Redesigning a minibinder against PilZ

The target was the pilus assembly protein PilZ from an unclassified Methylobacterium, or possibly one domain of it. Its site brought together a helix face, neighboring strands and several loops.

Target sequence: MIERKATTRHPMVVPALCLRRDGSEFHAVTVDISSEGLRLRSATLPTVEERLICNIRGIGAAQVSVVWVGNCDFTVRIFGKAPSPGEVARRFIELARRQAKLSDVVRVHKRIVPERTAVEVVLANGRRVPAQILNLSASGVALALDNPPAVGEVILVGRRQAMVARRIERGIGAAFLEPLDDTAISEHTAL

Starting minibinder, 65 residues: QEYDLDKYELIVLFLDKDNGSSLVFLFYNPETKQYLELRYDIKSDDETVEEIDKDEADKIIKEVQ

Folding the sequences together gives this model.
Amino acid sequence: MIERKATTRHPMVVPALCLRRDGSEFHAVTVDISSEGLRLRSATLPTVEERLICNIRGIGAAQVSVVWVGNCDFTVRIFGKAPSPGEVARRFIELARRQAKLSDVVRVHKRIVPERTAVEVVLANGRRVPAQILNLSASGVALALDNPPAVGEVILVGRRQAMVARRIERGIGAAFLEPLDDTAISEHTAL
Amino acid sequence: QEYDLDKYELIVLFLDKDNGSSLVFLFYNPETKQYLELRYDIKSDDETVEEIDKDEADKIIKEVQ
Repeated sequence: MIERKATTRHPMVVPALCLRRDGSEFHAVTVDISSEGLRLRSATLPTVEERLICNIRGIGAAQVSVVWVGNCDFTVRIFGKAPSPGEVARRFIELARRQAKLSDVVRVHKRIVPERTAVEVVLANGRRVPAQILNLSASGVALALDNPPAVGEVILVGRRQAMVARRIERGIGAAFLEPLDDTAISEHTAL
Repeated sequence: QEYDLDKYELIVLFLDKDNGSSLVFLFYNPETKQYLELRYDIKSDDETVEEIDKDEADKIIKEVQ
């Protein structure tokens, strides 16, 4: 690990599909952007200097070069031509605007463990599975469940849509697509 | 002010390290050899676009490496 001062990061959490030069693909989720570039999480890790085409949901396709690889994440820089560079930029700006509002809420909001932890999750394929809420805040929920859905999948947690943002020890962390009302978050909250 | 960004390549995107509140986009048009710097300040919700020369663009590229 290179010794660094705290690097400012702005959340950018959306699914991506990354295409390698050999034609293989892997799923990832963007996590944040910083002066180092766009950071993604994935079970598949590319190599430093590798060039990928990443289809980023809501933004579009971008050519990227891998500048850093960690244990479960990697950082890329956009390079070369995108099919619609102006639209890509506009959509990154819109995503940053939306995520600034979510980030402010998340960073201020305390995580609680509700009295009722049992919740039903509806997976992207329509399957309904039981889960346990480990904790929740206005911005997201940590869930324990068997056979957890993939990072980047949009799921229904009770009545709330959320995107799987990360894998945790016994489940997932998911970000609500629309944050809950923070003033209504308590031990009595039900999803 | 009236740039058709689809004629440009987006070659750099990063968060400004000085204050961490601005997205910086560097665009390059290979036909005209013109560079543009688009800055979006997340806190103030302001955008600016400026033409920059190659020396300024190279400094930006070097600083993000």

Every structure and outcome here was computed, and none was measured. In the starting model, the binder's first strand ran past target Ile33, Ser35 and Ile78, while its other strands faced the target helix from Pro85 to Arg97.

The first trial changed tyrosine 8 to isoleucine and leucine 23 to glycine in the starting binder. The tyrosine had grazed target Pro85, and the leucine had rested on target Ile33. The pair was predicted to be severely damaging, and no reliable complex emerged. Glycine may have removed packing and loosened the strand, though neither change was tested alone.

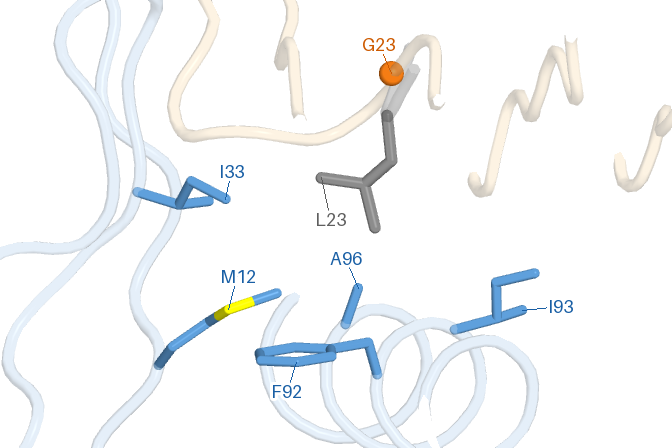
Leucine 23 to glycine near target Met12, Ile33 and Phe92, with the old side chain gray, the new residue orange and the target blue. In every panel, a dashed line is a polar contact in that particular model; a bond that most other predictions lack is treated as absent in the text.

Next came glutamate 9 to leucine, replacing a side chain that lay against target Lys81. This was predicted to be damaging. The binder could not be placed with confidence, perhaps because an acid suited the lysine's positive charge better.

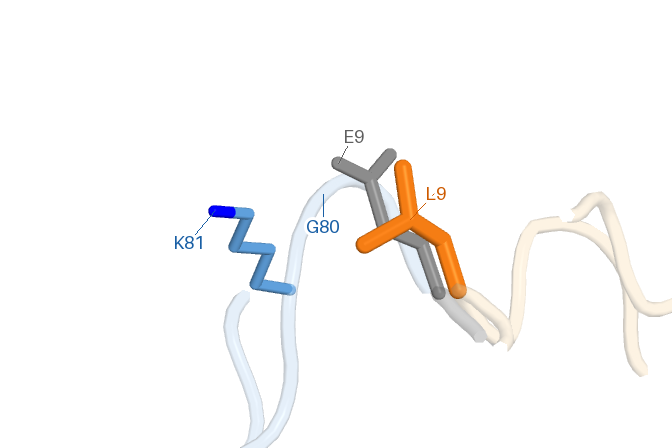
Glutamate 9 to leucine beside target Gly80 and Lys81.

The third trial changed valine 12 to lysine, at a position with no consistent target contact. It was predicted to be advantageous and became the running best. The lysine formed a salt bridge with target Asp32, the likely source of the gain. The first strand also shifted: binder Leu10 left target Ile78 for Ser35, and binder Leu15 paired with the backbone of target His10.

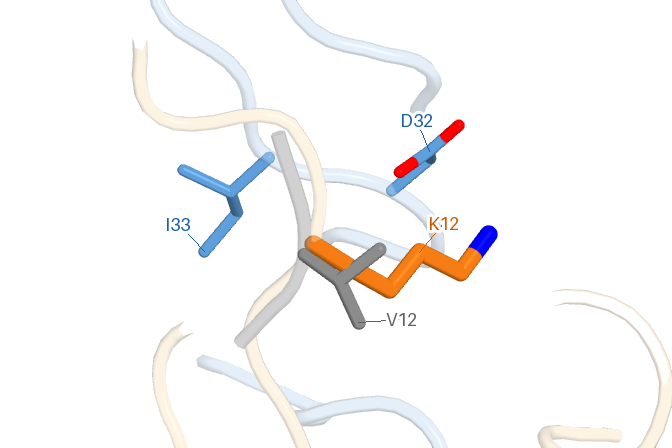
Valine 12 to lysine with target Asp32 and Ile33.

On that background, leucine 13 to asparagine was combined with phenylalanine 27 to tyrosine. The leucine had touched target Met12 and Phe92, the phenylalanine target Pro85. Together the changes were predicted to be highly damaging, leaving the pose uncertain. Both brought polar groups to nonpolar contacts, where shedding water was probably costly.

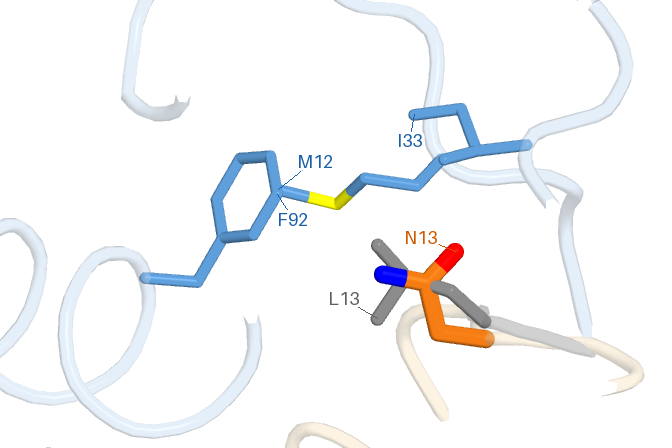
Leucine 13 to asparagine near target Met12, Ile33 and Phe92.

The fifth trial changed leucine 15 to aspartate and leucine 23 to serine. The former had shared a backbone hydrogen bond with target His10, and the latter had covered target Met12 and Phe92. The predicted effect was severely damaging, with no dependable pose. Losing two hydrophobic side chains plausibly weakened the binding face.

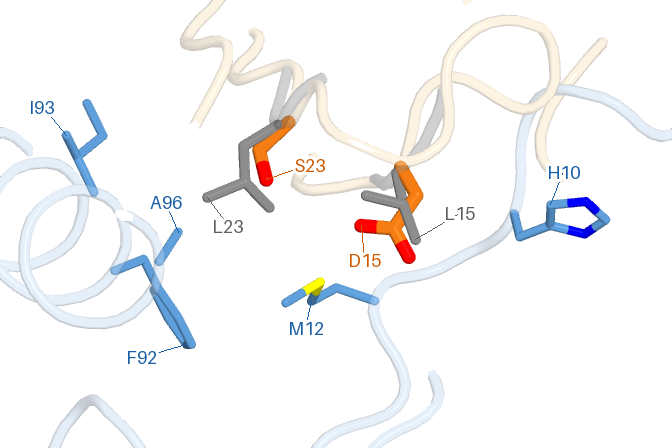
Leucine 15 to aspartate and leucine 23 to serine near target His10, Met12 and Phe92.

Glutamate 9 to tryptophan followed, along with leucine 15 to serine. The glutamate now only brushed target Ser35 and Pro85, while the leucine paired with target His10. This was predicted to be very damaging, and the placement was unresolved. Serine can make the same backbone bond, so that contact alone did not explain the result.

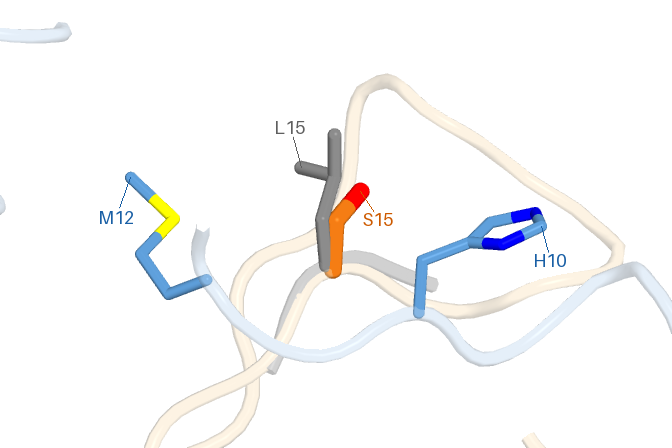
Leucine 15 to serine beside target His10 and Met12.

The seventh trial changed lysine 12 to isoleucine, replacing the partner of target Asp32. Relative to the running best, it was predicted to be damaging. Isoleucine found no lasting contact, which supported the idea that the lysine's charge or reach mattered.

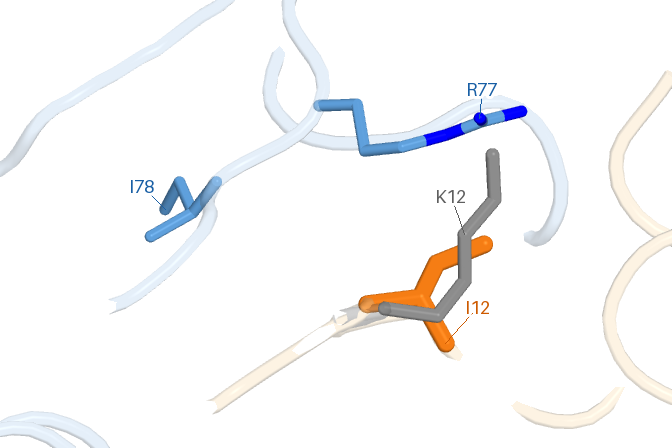
Lysine 12 to isoleucine near target Arg77 and Ile78.

Phenylalanine 25 to glutamate altered a ring seated on target Ala89, Phe92 and Ile93. This single change was predicted to be severely damaging. No convincing complex formed, probably because this hydrophobic stretch of helix offered nothing to compensate a buried charge.

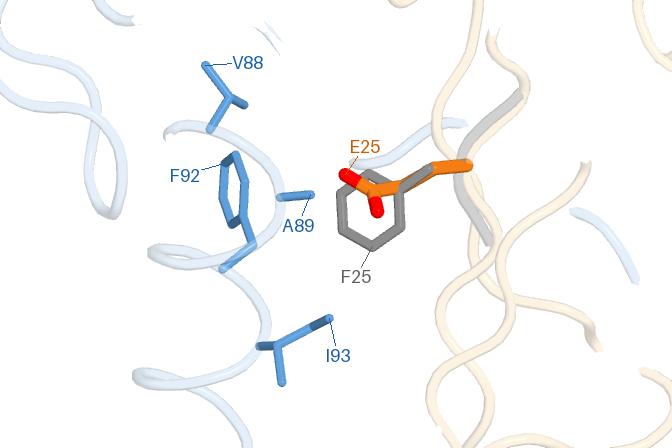
Phenylalanine 25 to glutamate against target Ala89, Phe92 and Ile93.

The ninth trial joined leucine 15 to valine, at the backbone link to target His10, with phenylalanine 25 to arginine, on the same helix patch. The combination was predicted to be highly damaging and gave no trustworthy pose. The patch seemed to suit neither charge, although valine may have shared the blame.

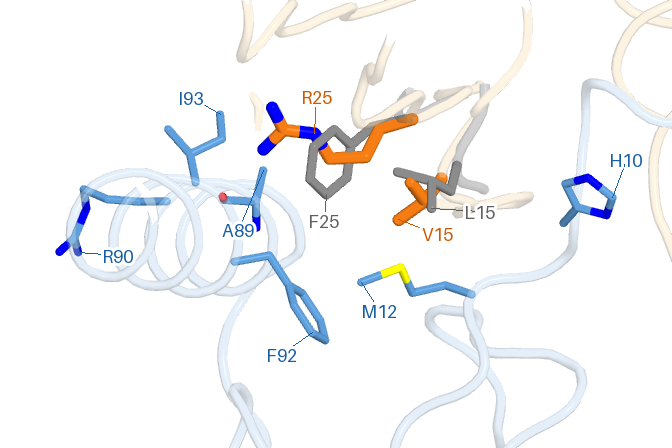
Phenylalanine 25 to arginine and leucine 15 to valine near target His10, Phe92 and Ile93.

The tenth trial changed leucine 10 to tyrosine and isoleucine 60 to tryptophan. The leucine's backbone had hydrogen-bonded to target Ser35, and the isoleucine had grazed target Arg9. The pair was predicted to be strongly advantageous, and both changes entered the running best. The tyrosine nestled among target Ile78, Phe79, Ala82, Pro85 and Val88, paired its backbone with Gly80, and hydrogen-bonded to the backbones of Pro85 and Ala89. The tryptophan made no consistent contact, so a ring that filled the pocket and anchored its hydroxyl was the likelier cause, though it was never isolated.

The first strand also returned to roughly its starting position. Binder Leu15 again met target Ser34 and Ser35, binder Lys12 now leaned on target Arg77, and binder Phe27 drew back from target Pro85.

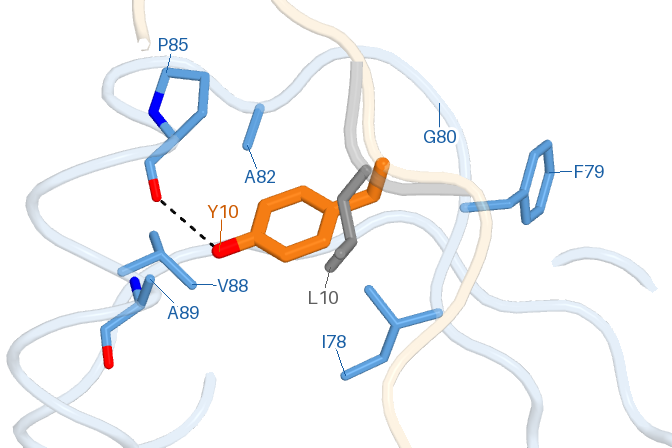
Leucine 10 to tyrosine among target Ile78, Phe79, Pro85 and Val88.

From this design, phenylalanine 27 to valine was tried with glutamate 47 to tyrosine. The ring had only skimmed target Pro85 and Ala89, and the acid target Ile93. The changes were predicted to be very damaging, with no secure placement. Such light contacts did not account for the loss.

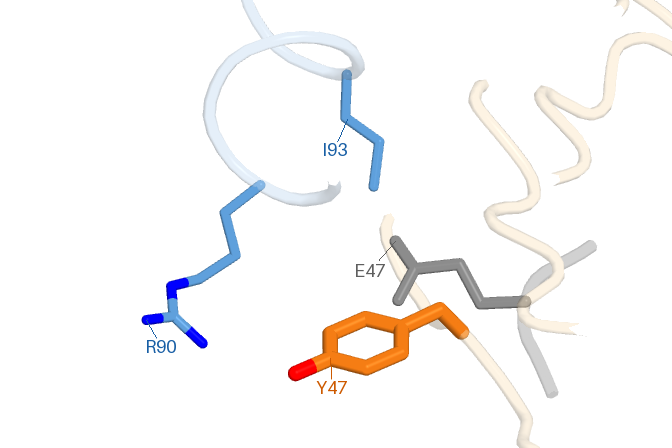
Glutamate 47 to tyrosine near target Arg90 and Ile93.

The twelfth trial changed tyrosine 10 to leucine in the pocket and lysine 12 to isoleucine beside target Arg77. It was predicted to be severely damaging. The leucine only brushed target Gly80, Pro85 and Val88, and the isoleucine scarcely reached target Ile78. Binder Phe27 and Val64 regained contacts, but these apparently could not replace the lost packing and hydrogen bonds.

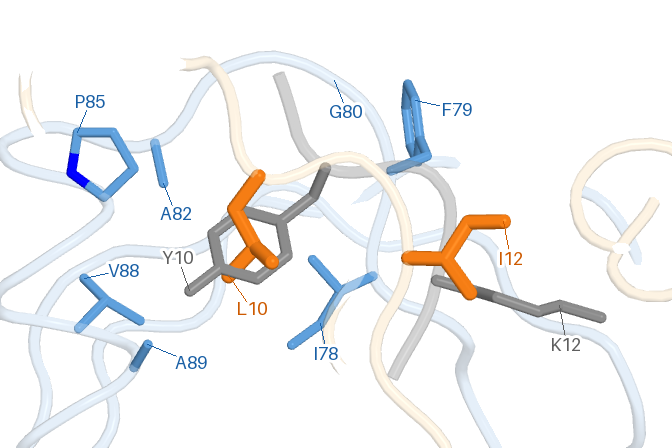
Tyrosine 10 to leucine and lysine 12 to isoleucine with target Ile78, Gly80, Pro85 and Val88.

Glutamate 9 to tyrosine replaced a residue lying on target Gly80 and Lys81. The predicted effect was damaging. Tyrosine kept both contacts, while binder Leu23 lost target Met12. As with leucine here, removing negative charge near the target lysine may have mattered, although no salt bridge had been modelled.

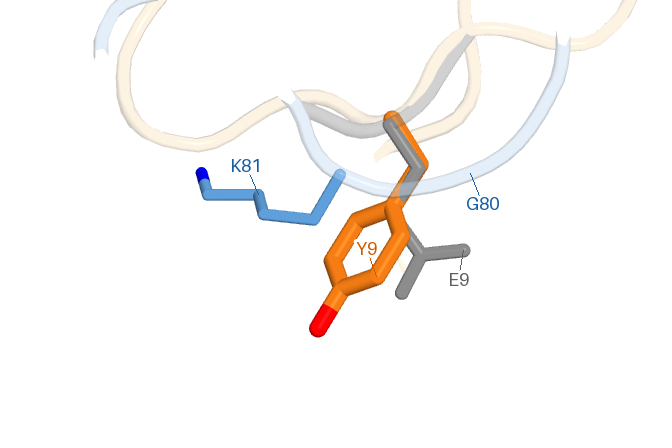
Glutamate 9 to tyrosine beside target Gly80 and Lys81.

The fourteenth trial changed tyrosine 40 to aspartate. The tyrosine had rested on target Ile93 and hydrogen-bonded to Arg97. Its replacement was predicted to be highly damaging, and no reliable pose remained. Although aspartate could attract arginine, it was probably too short, and it lacked a ring to cover the isoleucine.

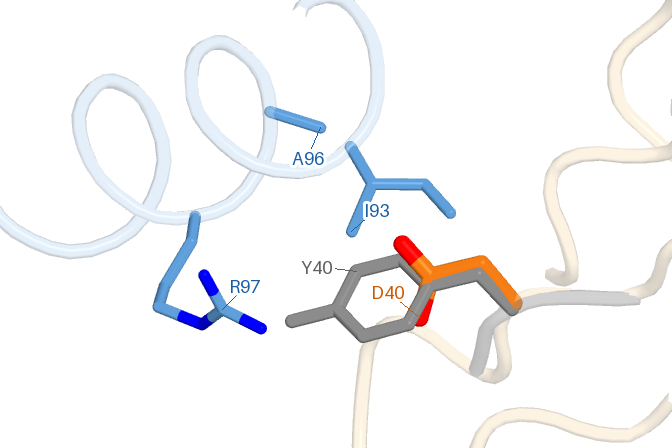
Tyrosine 40 to aspartate near target Ile93, Ala96 and Arg97.

Then came glutamate 9 to aspartate with isoleucine 11 to threonine. The glutamate had touched target Gly80 and Lys81, and the isoleucine's backbone had hydrogen-bonded to target Arg77. These changes were predicted to be severely damaging, leaving the complex uncertain. Charge was preserved, so shorter reach or a less hydrophobic strand may have been responsible.

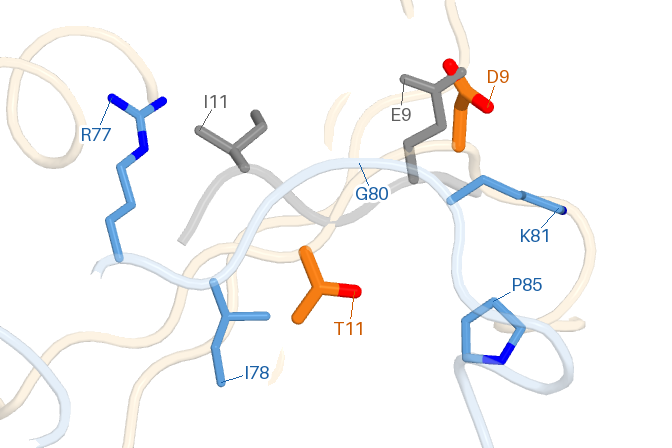
Isoleucine 11 to threonine and glutamate 9 to aspartate near target Arg77, Gly80 and Lys81.

The sixteenth trial changed aspartate 6 to leucine and leucine 38 to isoleucine. The aspartate had a backbone hydrogen bond to target Lys81, and the leucine lightly touched target Ala89 and Ile93. The pair was predicted to be very damaging and could not be confidently positioned. Lost charge or altered sheet packing was possible, but the contacts did not settle it.

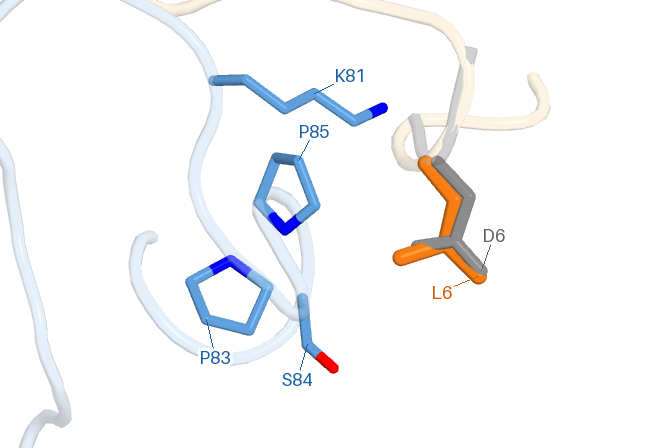
Aspartate 6 to leucine near target Lys81 and Pro85.

Leucine 15 to alanine trimmed a residue that contacted target Thr8, Arg9, His10, Ile33 and Ser34 and paired its backbone with Ser34 and Ser35. This alone was predicted to be severely damaging. Alanine kept only target Ile33 and Ser34, and nearby contacts rearranged, with binder Ile42 losing target Ala96. Leucine's bulk probably held this end of the strand in place.

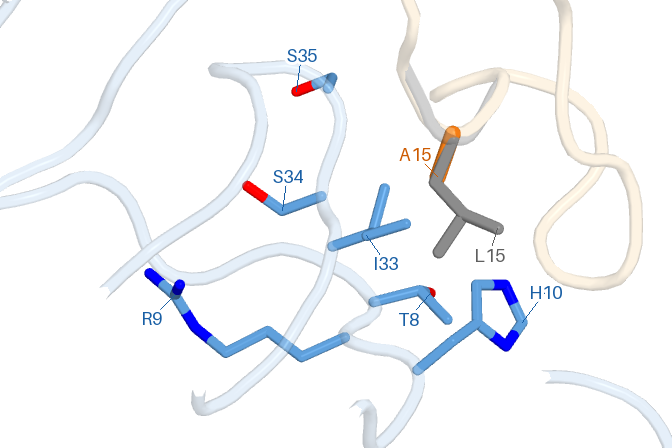
Leucine 15 to alanine among target His10, Ile33, Ser34 and Ser35.

The eighteenth trial changed leucine 15 to phenylalanine in that same niche, and glycine 20 to serine where a binder loop grazed target Thr8. The result was predicted to be highly damaging, with no credible pose. The ring may have been too large, or the loop may have needed glycine's flexibility.

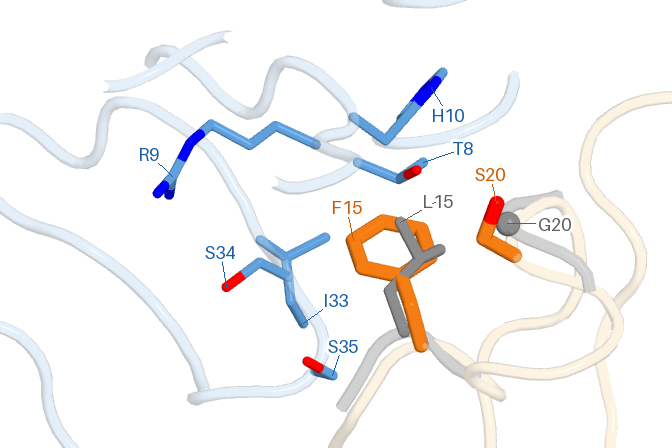
Leucine 15 to phenylalanine and glycine 20 to serine near target Thr8, His10 and Ile33.

The best design overall came from the tenth trial and carried leucine 10 to tyrosine, valine 12 to lysine and isoleucine 60 to tryptophan. Together these were predicted to be strongly advantageous over the start, with a confidently modelled interface.

Final sequence: QEYDLDKYEYIKLFLDKDNGSSLVFLFYNPETKQYLELRYDIKSDDETVEEIDKDEADKWIKEVQ

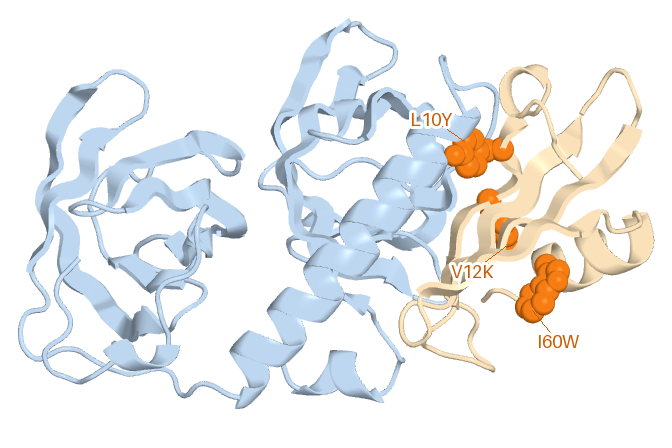
The final complex, with the target pale blue, the binder pale orange and side chains differing from the start as orange spheres.

The predictions favored a binder strand secured at both ends by backbone hydrogen bonds and well-fitted side chains: Tyr10 in the pocket between target Ile78 and Val88, and Leu15 beside target His10 and Ile33. Between them, they favored a hydrophobic surface of binder Leu13, Leu23 and Phe25 over target Ile33, Phe92 and Ile93. At the rim, binder Tyr40 and the untested Asp45 engaged target Arg97, glutamate was preferred at binder position 9, and lysine outperformed valine and isoleucine at 12. Binder Trp60 had no evident interface role.

The changes to avoid, by these predictions, were charge at binder position 25, a short acid at 40, a small side chain at 15, and leucine or tyrosine at 9. Paired changes also argued, less directly, against polar or tiny residues at 13 and 23 and against replacing binder Phe27.